# Reading a minibinder interface on a pentapeptide repeat protein

A lone lysine stands among the leucines at this site, offering a charged tip, a long hydrocarbon stem and a backbone available for hydrogen bonding. It belongs to our target, a pentapeptide repeat-containing protein from Planktothrix sp., of which the sequence here may be a single domain.

Target: MLTLIRTNLVEAKLEGADLLGANLQKANLRGANLKGADLSSANLIEADLSGADLRDTKFHSTTLRKANLKGADLSWSDLYQAFLEEAQFNNANLLNANLNNAKLEGTNFCGAIMPDGQKGKC

Starting minibinder, 64 residues: DEDFEDMAALARIVAKANGVKNYTIEKEDDDDSKTVRLTSDDGKVTVTVTLKDGEINLTMEEED

Co-folded model of the target and the binder:
Amino acid sequence: MLTLIRTNLVEAKLEGADLLGANLQKANLRGANLKGADLSSANLIEADLSGADLRDTKFHSTTLRKANLKGADLSWSDLYQAFLEEAQFNNANLLNANLNNAKLEGTNFCGAIMPDGQKGKC
Amino acid sequence: DEDFEDMAALARIVAKANGVKNYTIEKEDDDDSKTVRLTSDDGKVTVTVTLKDGEINLTMEEED
Repeated sequence: MLTLIRTNLVEAKLEGADLLGANLQKANLRGANLKGADLSSANLIEADLSGADLRDTKFHSTTLRKANLKGADLSWSDLYQAFLEEAQFNNANLLNANLNNAKLEGTNFCGAIMPDGQKGKC
Repeated sequence: DEDFEDMAALARIVAKANGVKNYTIEKEDDDDSKTVRLTSDDGKVTVTVTLKDGEINLTMEEED
């Protein structure tokens, strides 16, 4: 298991990266390019993904509890069965993202573009 | 050393994401830091992963 807890990956160029099952708890991914990456089954609890490019990213069964996704671009991402409790998607772009079966208790969508194109409630 | 294994794995992931297919990896274990340096065979890309004071930092340098 790849362990990258609290790793500083600010603005890292990770397009298409294979991060399947990686432990990225509390990692700093602010502004990173993760377009098309595979983060399925990864642990991103309390990670900072604010402003990241997450278009087309796979998040199948990924744990994102309390993650910061403010202003991130998650358009076309696949969050099927992701654990999103208390995650912050303020002003994020979720257009065409797949949220089916995701766990959303306490998730903040204020100002986000939701999968159907409507604005998330504040 | 689990630290070097994770650091080298990260360097390889970054190299692959940036189209670097042929490279060498060097490891350096100094008194106060550990460094993994991945250098592309054409010398144009260097991925540096440093562990110092309990923090892993990644940088990538590209030559024009």

Every structure and effect reported here comes from computer prediction, and none from measurement.

The site lies in loops near the target's N-terminus, and the lysine is K13. From the binder's first helix, D6 meets target L2 and T3, while L10, I13 and A17 rest on nonpolar side chains and N18 hydrogen-bonds to the K13 backbone. From its fourth strand, residues 56 to 58 run alongside target N8, M60 leans on K13, and E62 forms a salt bridge with it.

Each mutant is built from, and compared with, the best design so far: the incumbent.

## L10A

Q: Is binding predicted to survive L10A intact?

A: No, it weakens sharply. In the binder's helix, L10 nestles against target L4 and L9, whereas alanine reaches only L4. Binder D6 also loses target L2, and binder I13 loses target A17. The shorter side chain probably leaves a hydrophobic gap that unsettles the helix's fit.

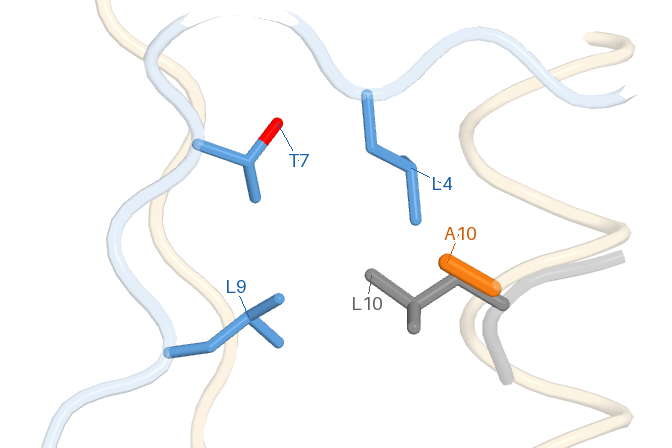
L10A beside target L4, T7 and L9, with the old side chain gray, the new one orange and target residues blue. Here and below, any dashes link polar atoms that lie close in one sampled model; the discussion ignores those that don't recur across predictions.

## N18Y

Q: Which prediction fits N18Y: better, worse or a tie?

A: Worse, by a wide margin. The binder's helical N18 hydrogen-bonds to the backbone of target K13. Tyrosine lies against K13 but lacks that bond, suggesting that a ring's surface is a poor substitute for a well-placed amide.

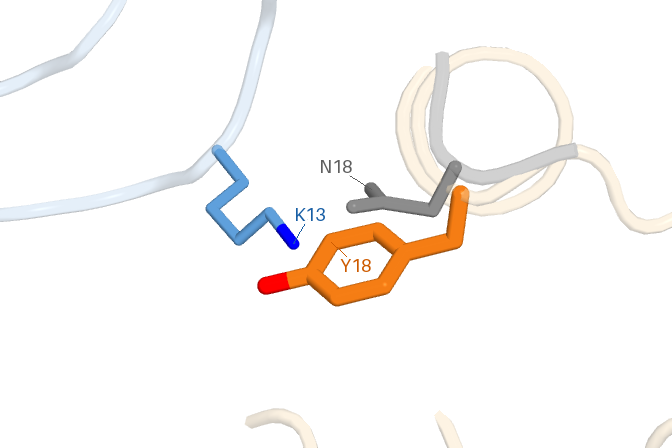
N18Y next to target K13.

## I56V and L58V

Q: Which way does predicted binding move with I56V and L58V together?

A: Steeply downward. On the binder's strand, V56 keeps isoleucine's contact with target T7 and its backbone bond to N8. V58 still touches target L9 but loses leucine's backbone bond to N8. Binder D6 also drops its hydrogen bond to target T3, and binder I13 leaves target A17. Shorter side chains may seat the strand differently, though we cannot divide the blame.

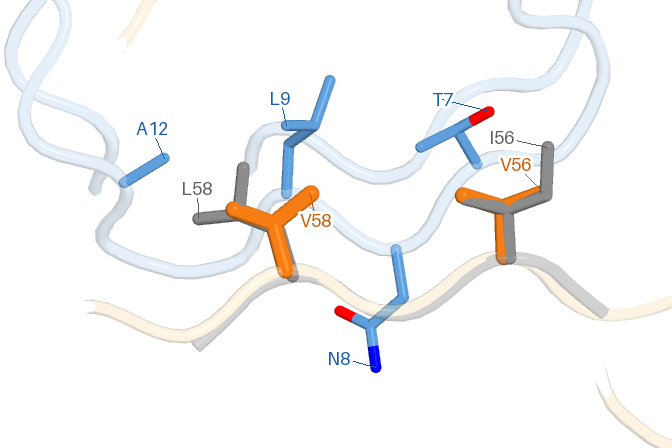
I56V and L58V with target T7, N8, L9 and A12.

## L10K and L58F

Q: Does predicted binding withstand L10K combined with L58F?

A: No, it falls drastically. Both binder leucines, one on the helix and one on the strand, touch target L9 in the incumbent. The mutant cannot be placed reliably, so its contacts are unknown. A charge among leucines or a crowding ring could each be responsible.

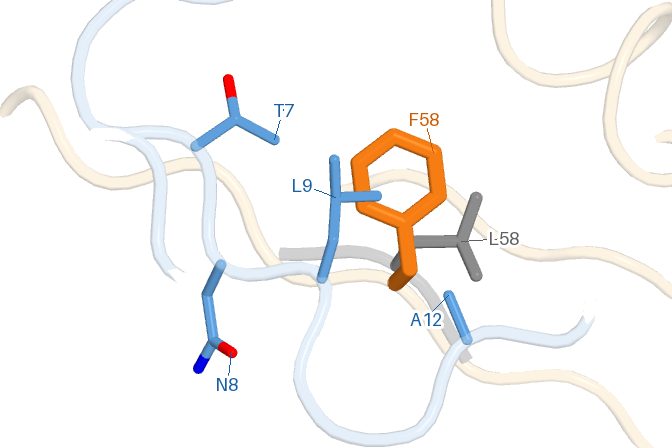
L58F near target T7, N8, L9 and A12, with the mutant superimposed on the incumbent's pose.

## V14Q

Q: Is V14Q expected to be better, worse or level?

A: Worse. The binder's helical V14 only grazes target K13 and L14, while glutamine hydrogen-bonds to the K13 backbone. The new bond does not explain the decline. Perhaps the longer side chain fits awkwardly where binder N18 already approaches that backbone.

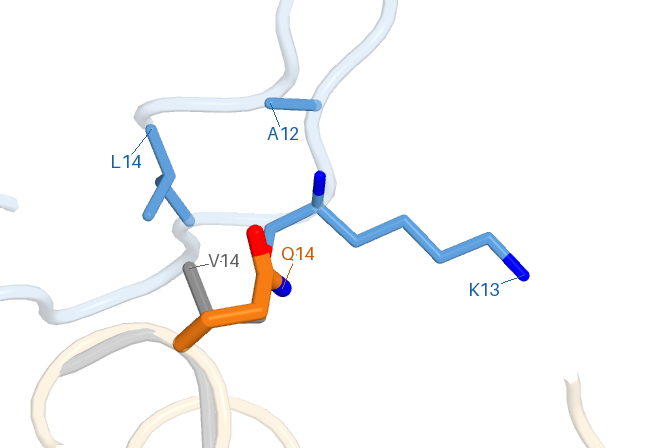
V14Q alongside target A12, K13 and L14.

## L10F

Q: In what direction does L10F take modelled binding?

A: Downward, and a long way. Phenylalanine preserves the binder leucine's contacts with target L4 and L9 and adds L14, so contacts alone would mislead us. A broad, rigid ring may suit this cluster less well than leucine's branched shape.

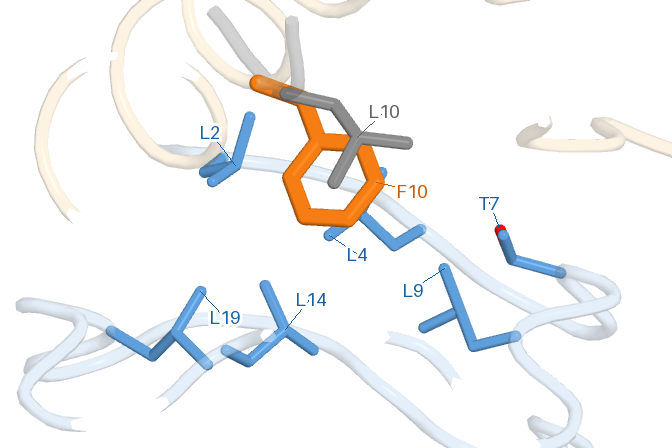
L10F among target L2, L4, T7, L9, L14 and L19.

## N18D and I56H

Q: Is binding expected to come through N18D and I56H unharmed?

A: No, it weakens greatly. Binder D18 loses asparagine's hydrogen bond and merely brushes target K13, and binder M60 also parts from K13. On the strand, H56 retains isoleucine's contact with target T7 and backbone bond to N8. Aspartate cannot donate a hydrogen bond as an amide can, a plausible cause, but histidine may contribute too.

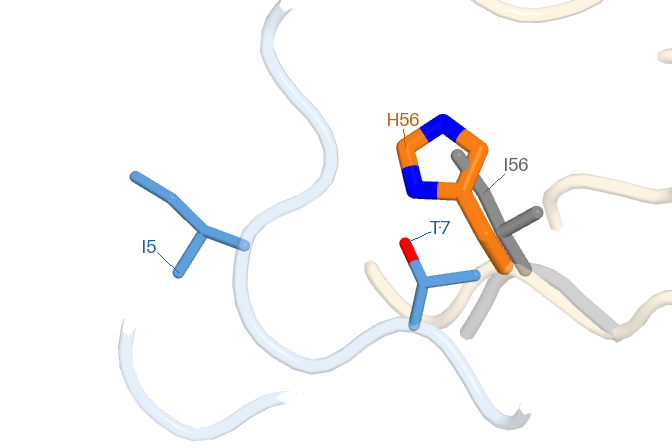
I56H beside target I5 and T7.

## L10G

Q: Better, worse or tied: what is the prediction for L10G?

A: Much worse. Glycine removes the binder side chain that meets target L4 and L9, and no dependable bound arrangement emerges. Lost hydrophobic contact is a likely reason, perhaps compounded by glycine's tendency to loosen helices.

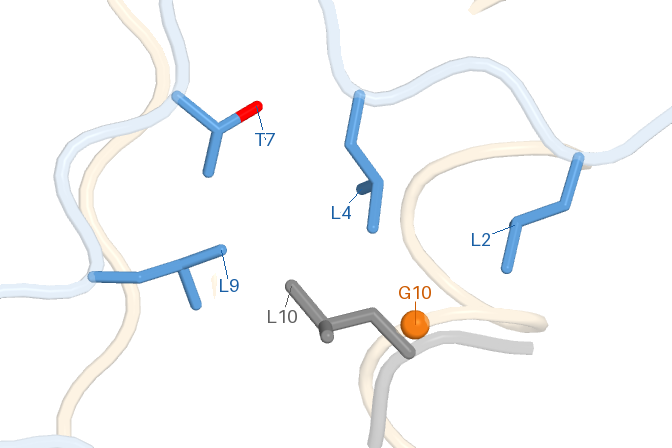
L10G facing target L2, L4, T7 and L9.

## I13V and A17N

Q: Where does computed binding go with I13V and A17N?

A: Far downward. In the incumbent's helix, I13 rests on target A17, and the binder's own A17 rests on target L14. The mutant's placement is too uncertain to read. Valine may fall short, or asparagine may bring unwelcome polarity against a leucine; this pair cannot tell us which.

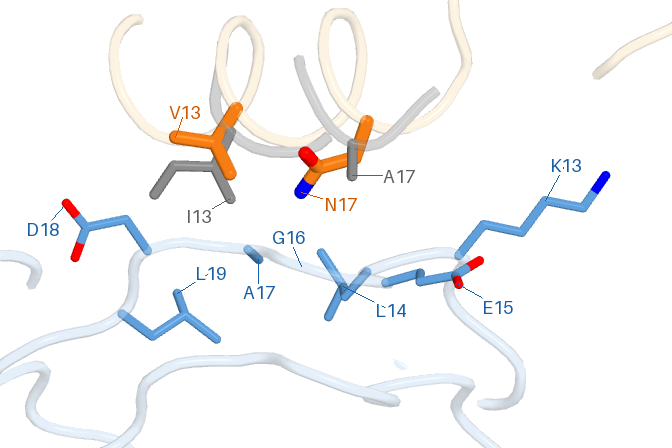
I13V and A17N along the target stretch from K13 to L19.

## A17E

Q: Does predicted binding hold up under A17E?

A: No, it drops severely. Binder A17 presents just a methyl group to target L14, and with glutamate the complex has no trustworthy pose. Together with the asparagine mutant, this suggests a snug nonpolar spot that resists larger, polar side chains.

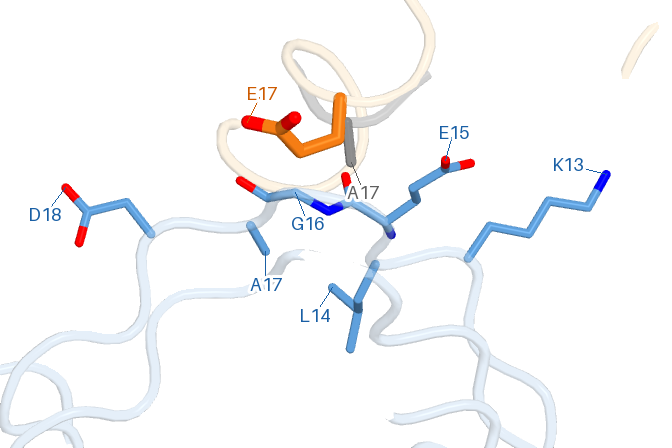
A17E near target K13, L14, E15, A17 and D18.

## E55I

Q: Should we tag E55I as better, worse or tied in the predictions?

A: Better. At the margin of the interface, the binder strand's E55 skims target N8, and isoleucine skims R6 instead. Such faint contacts do not account for the gain. Isoleucine favors strand conformations, so it may steady the neighbors that pair with the target. The E55I mutant becomes the incumbent.

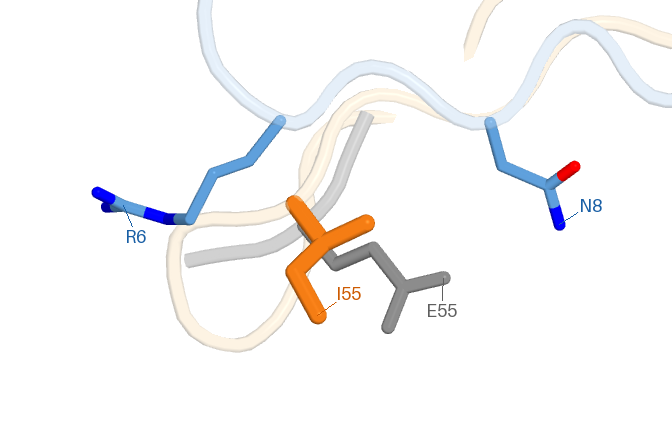
E55I with target R6 and N8.

## V14T and I56F

Q: Which way do V14T and I56F shift predicted binding?

A: Upward: it improves. Binder T14, similar in size to valine, stays in light touch with target K13 and L14. Binder F56 keeps the contact with target T7 and the backbone bond to N8, and also reaches L4. Binder N57 settles against target N8, as in the starting design. The ring's added hydrophobic contact is an appealing explanation, but neither change is tested alone. Both join E55I in the incumbent.

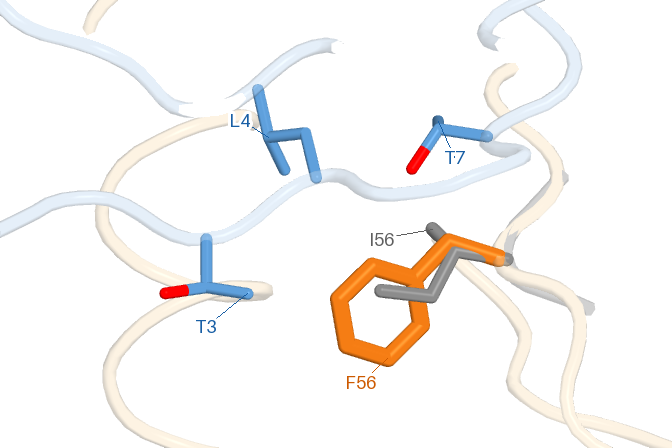
I56F beside target T3, L4 and T7.

## T14Y

Q: Is modelled binding preserved with T14Y?

A: No, it weakens dramatically. Where binder T14 makes glancing contact, tyrosine presses against target A12, K13 and L14 and hydrogen-bonds to the K13 backbone. Meanwhile binder D6 loses its bond to target T3, and binder N57 and M60 lose their packing against target N8 and K13, respectively. Like glutamine, tyrosine seems too large here, perhaps levering other contacts apart.

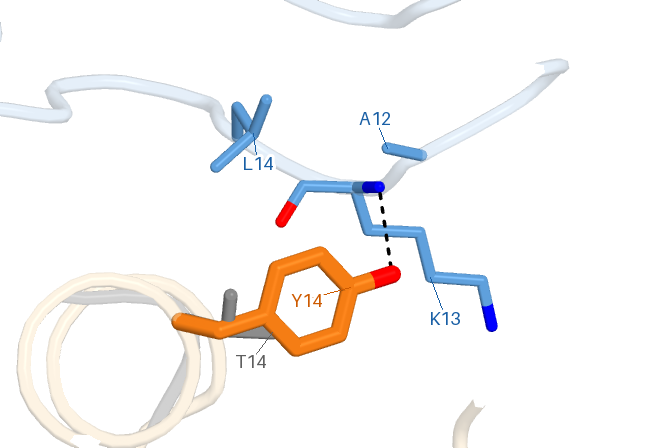
T14Y against target A12, K13 and L14.

## L58D

Q: Does L58D come out better, worse or even in the predictions?

A: Far worse. Aspartate on the binder's strand keeps leucine's backbone bond to target N8 and still touches L9, but the salt bridge from binder E62 to target K13 disappears. Touching need not be favorable: a carboxylate beside leucine probably sheds water without finding a polar partner.

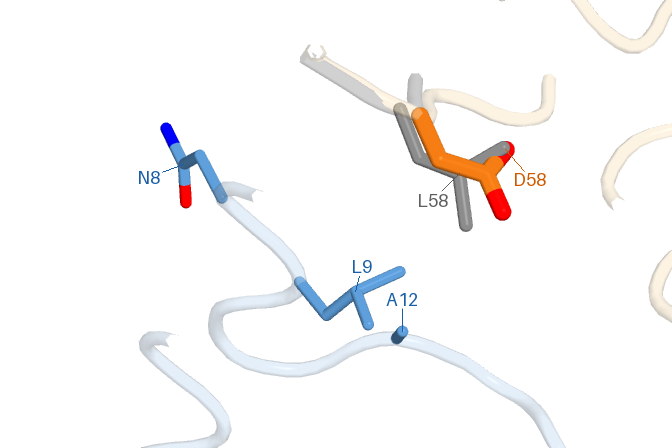
L58D near target N8, L9 and A12.

## I13L

Q: What direction does predicted binding take with I13L?

A: Downward: it deteriorates. The binder's helical I13 sits against target A17, whereas leucine contacts L19 instead. The side chains are isomers, so the difference probably lies in shape, with isoleucine's branch near the backbone fitting this surface better.

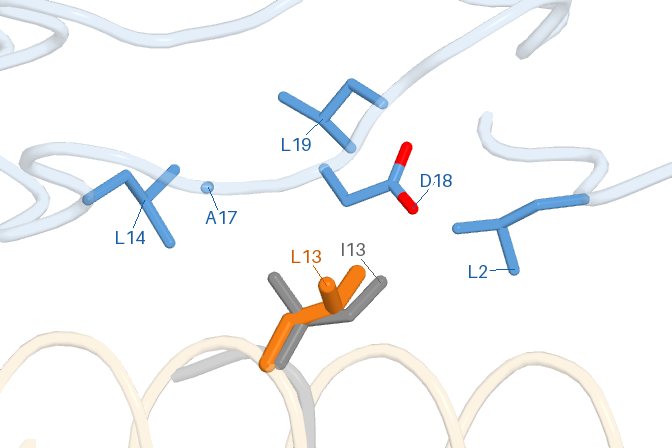
I13L with target L2, L14, A17, D18 and L19.

## L10F revisited

Q: In the present incumbent, is binding predicted to survive L10F?

A: No, it again weakens greatly. The ring extends beyond leucine's partners, target L4 and L9, to L14 and L19. Yet binder D6 loses its packing against target T3, and binder N57 loses its hydrogen bond to target N8. Two backgrounds now suggest that this position needs a particular fit that extra bulk spoils.

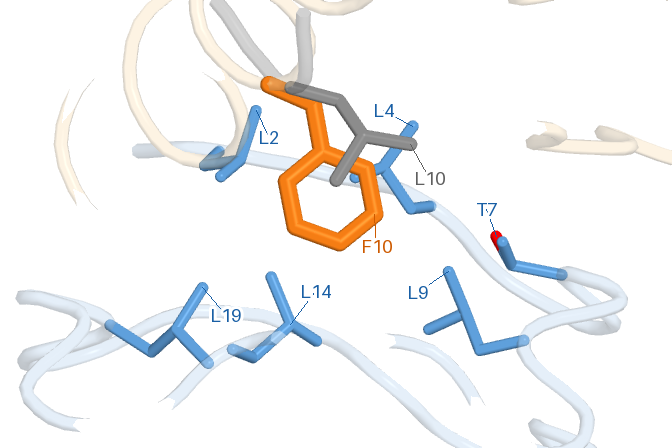
L10F surrounded by target L2, L4, T7, L9, L14 and L19.

## F56R and L58A

Q: How is F56R with L58A predicted to compare: better, worse or a tie?

A: Worse, and heavily so. Binder R56 keeps phenylalanine's contacts with target L4 and T7 and adds hydrogen bonds to T7 and the T3 backbone. Binder A58 gives up leucine's contact with target L9, while both positions retain their backbone bonds to N8. The cost may come from uncovering L9, placing a charge beside L4, or both.

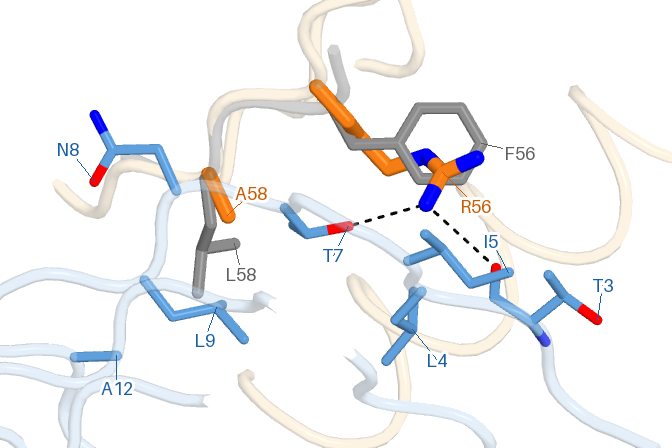
F56R and L58A along target T3, L4, T7, N8, L9 and A12.

## The resulting design

The best design overall carries V14T, E55I and I56F. It has a confidently modelled interface and is predicted to bind better than the starting design.

Final sequence: DEDFEDMAALARITAKANGVKNYTIEKEDDDDSKTVRLTSDDGKVTVTVTLKDGIFNLTMEEED

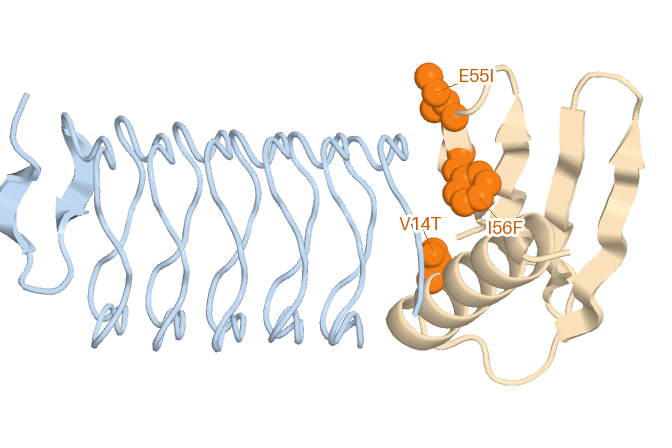
The final complex, with the target pale blue, the binder pale orange and side chains that differ from the start shown as orange spheres.

## What this target wants

The predictions favor well-fitted nonpolar side chains against the target's leucines. Binder L10 covers L4 and L9, and both smaller and larger replacements fare badly. Binder L58 also covers L9; aspartate is disfavored, as is every paired change involving that position. Further along the binder's helix, isoleucine is preferred to leucine at 13, alanine suits 17, and 14 does best with something compact, such as threonine or valine.

On the binder's strand, the predictions favor isoleucine over glutamate at 55 and, with T14 present, phenylalanine at 56, reaching target L4. The best design keeps the backbone bonds from positions 56 and 58 to target N8, and an amide at 18 for the backbone of target K13. Binder D6, N57, M60 and E62 complete the interface, though none is changed directly.

The predictions argue against charges facing the leucines, bulk at binder positions 10, 14 and 18, and trusting an added contact without checking what is lost elsewhere.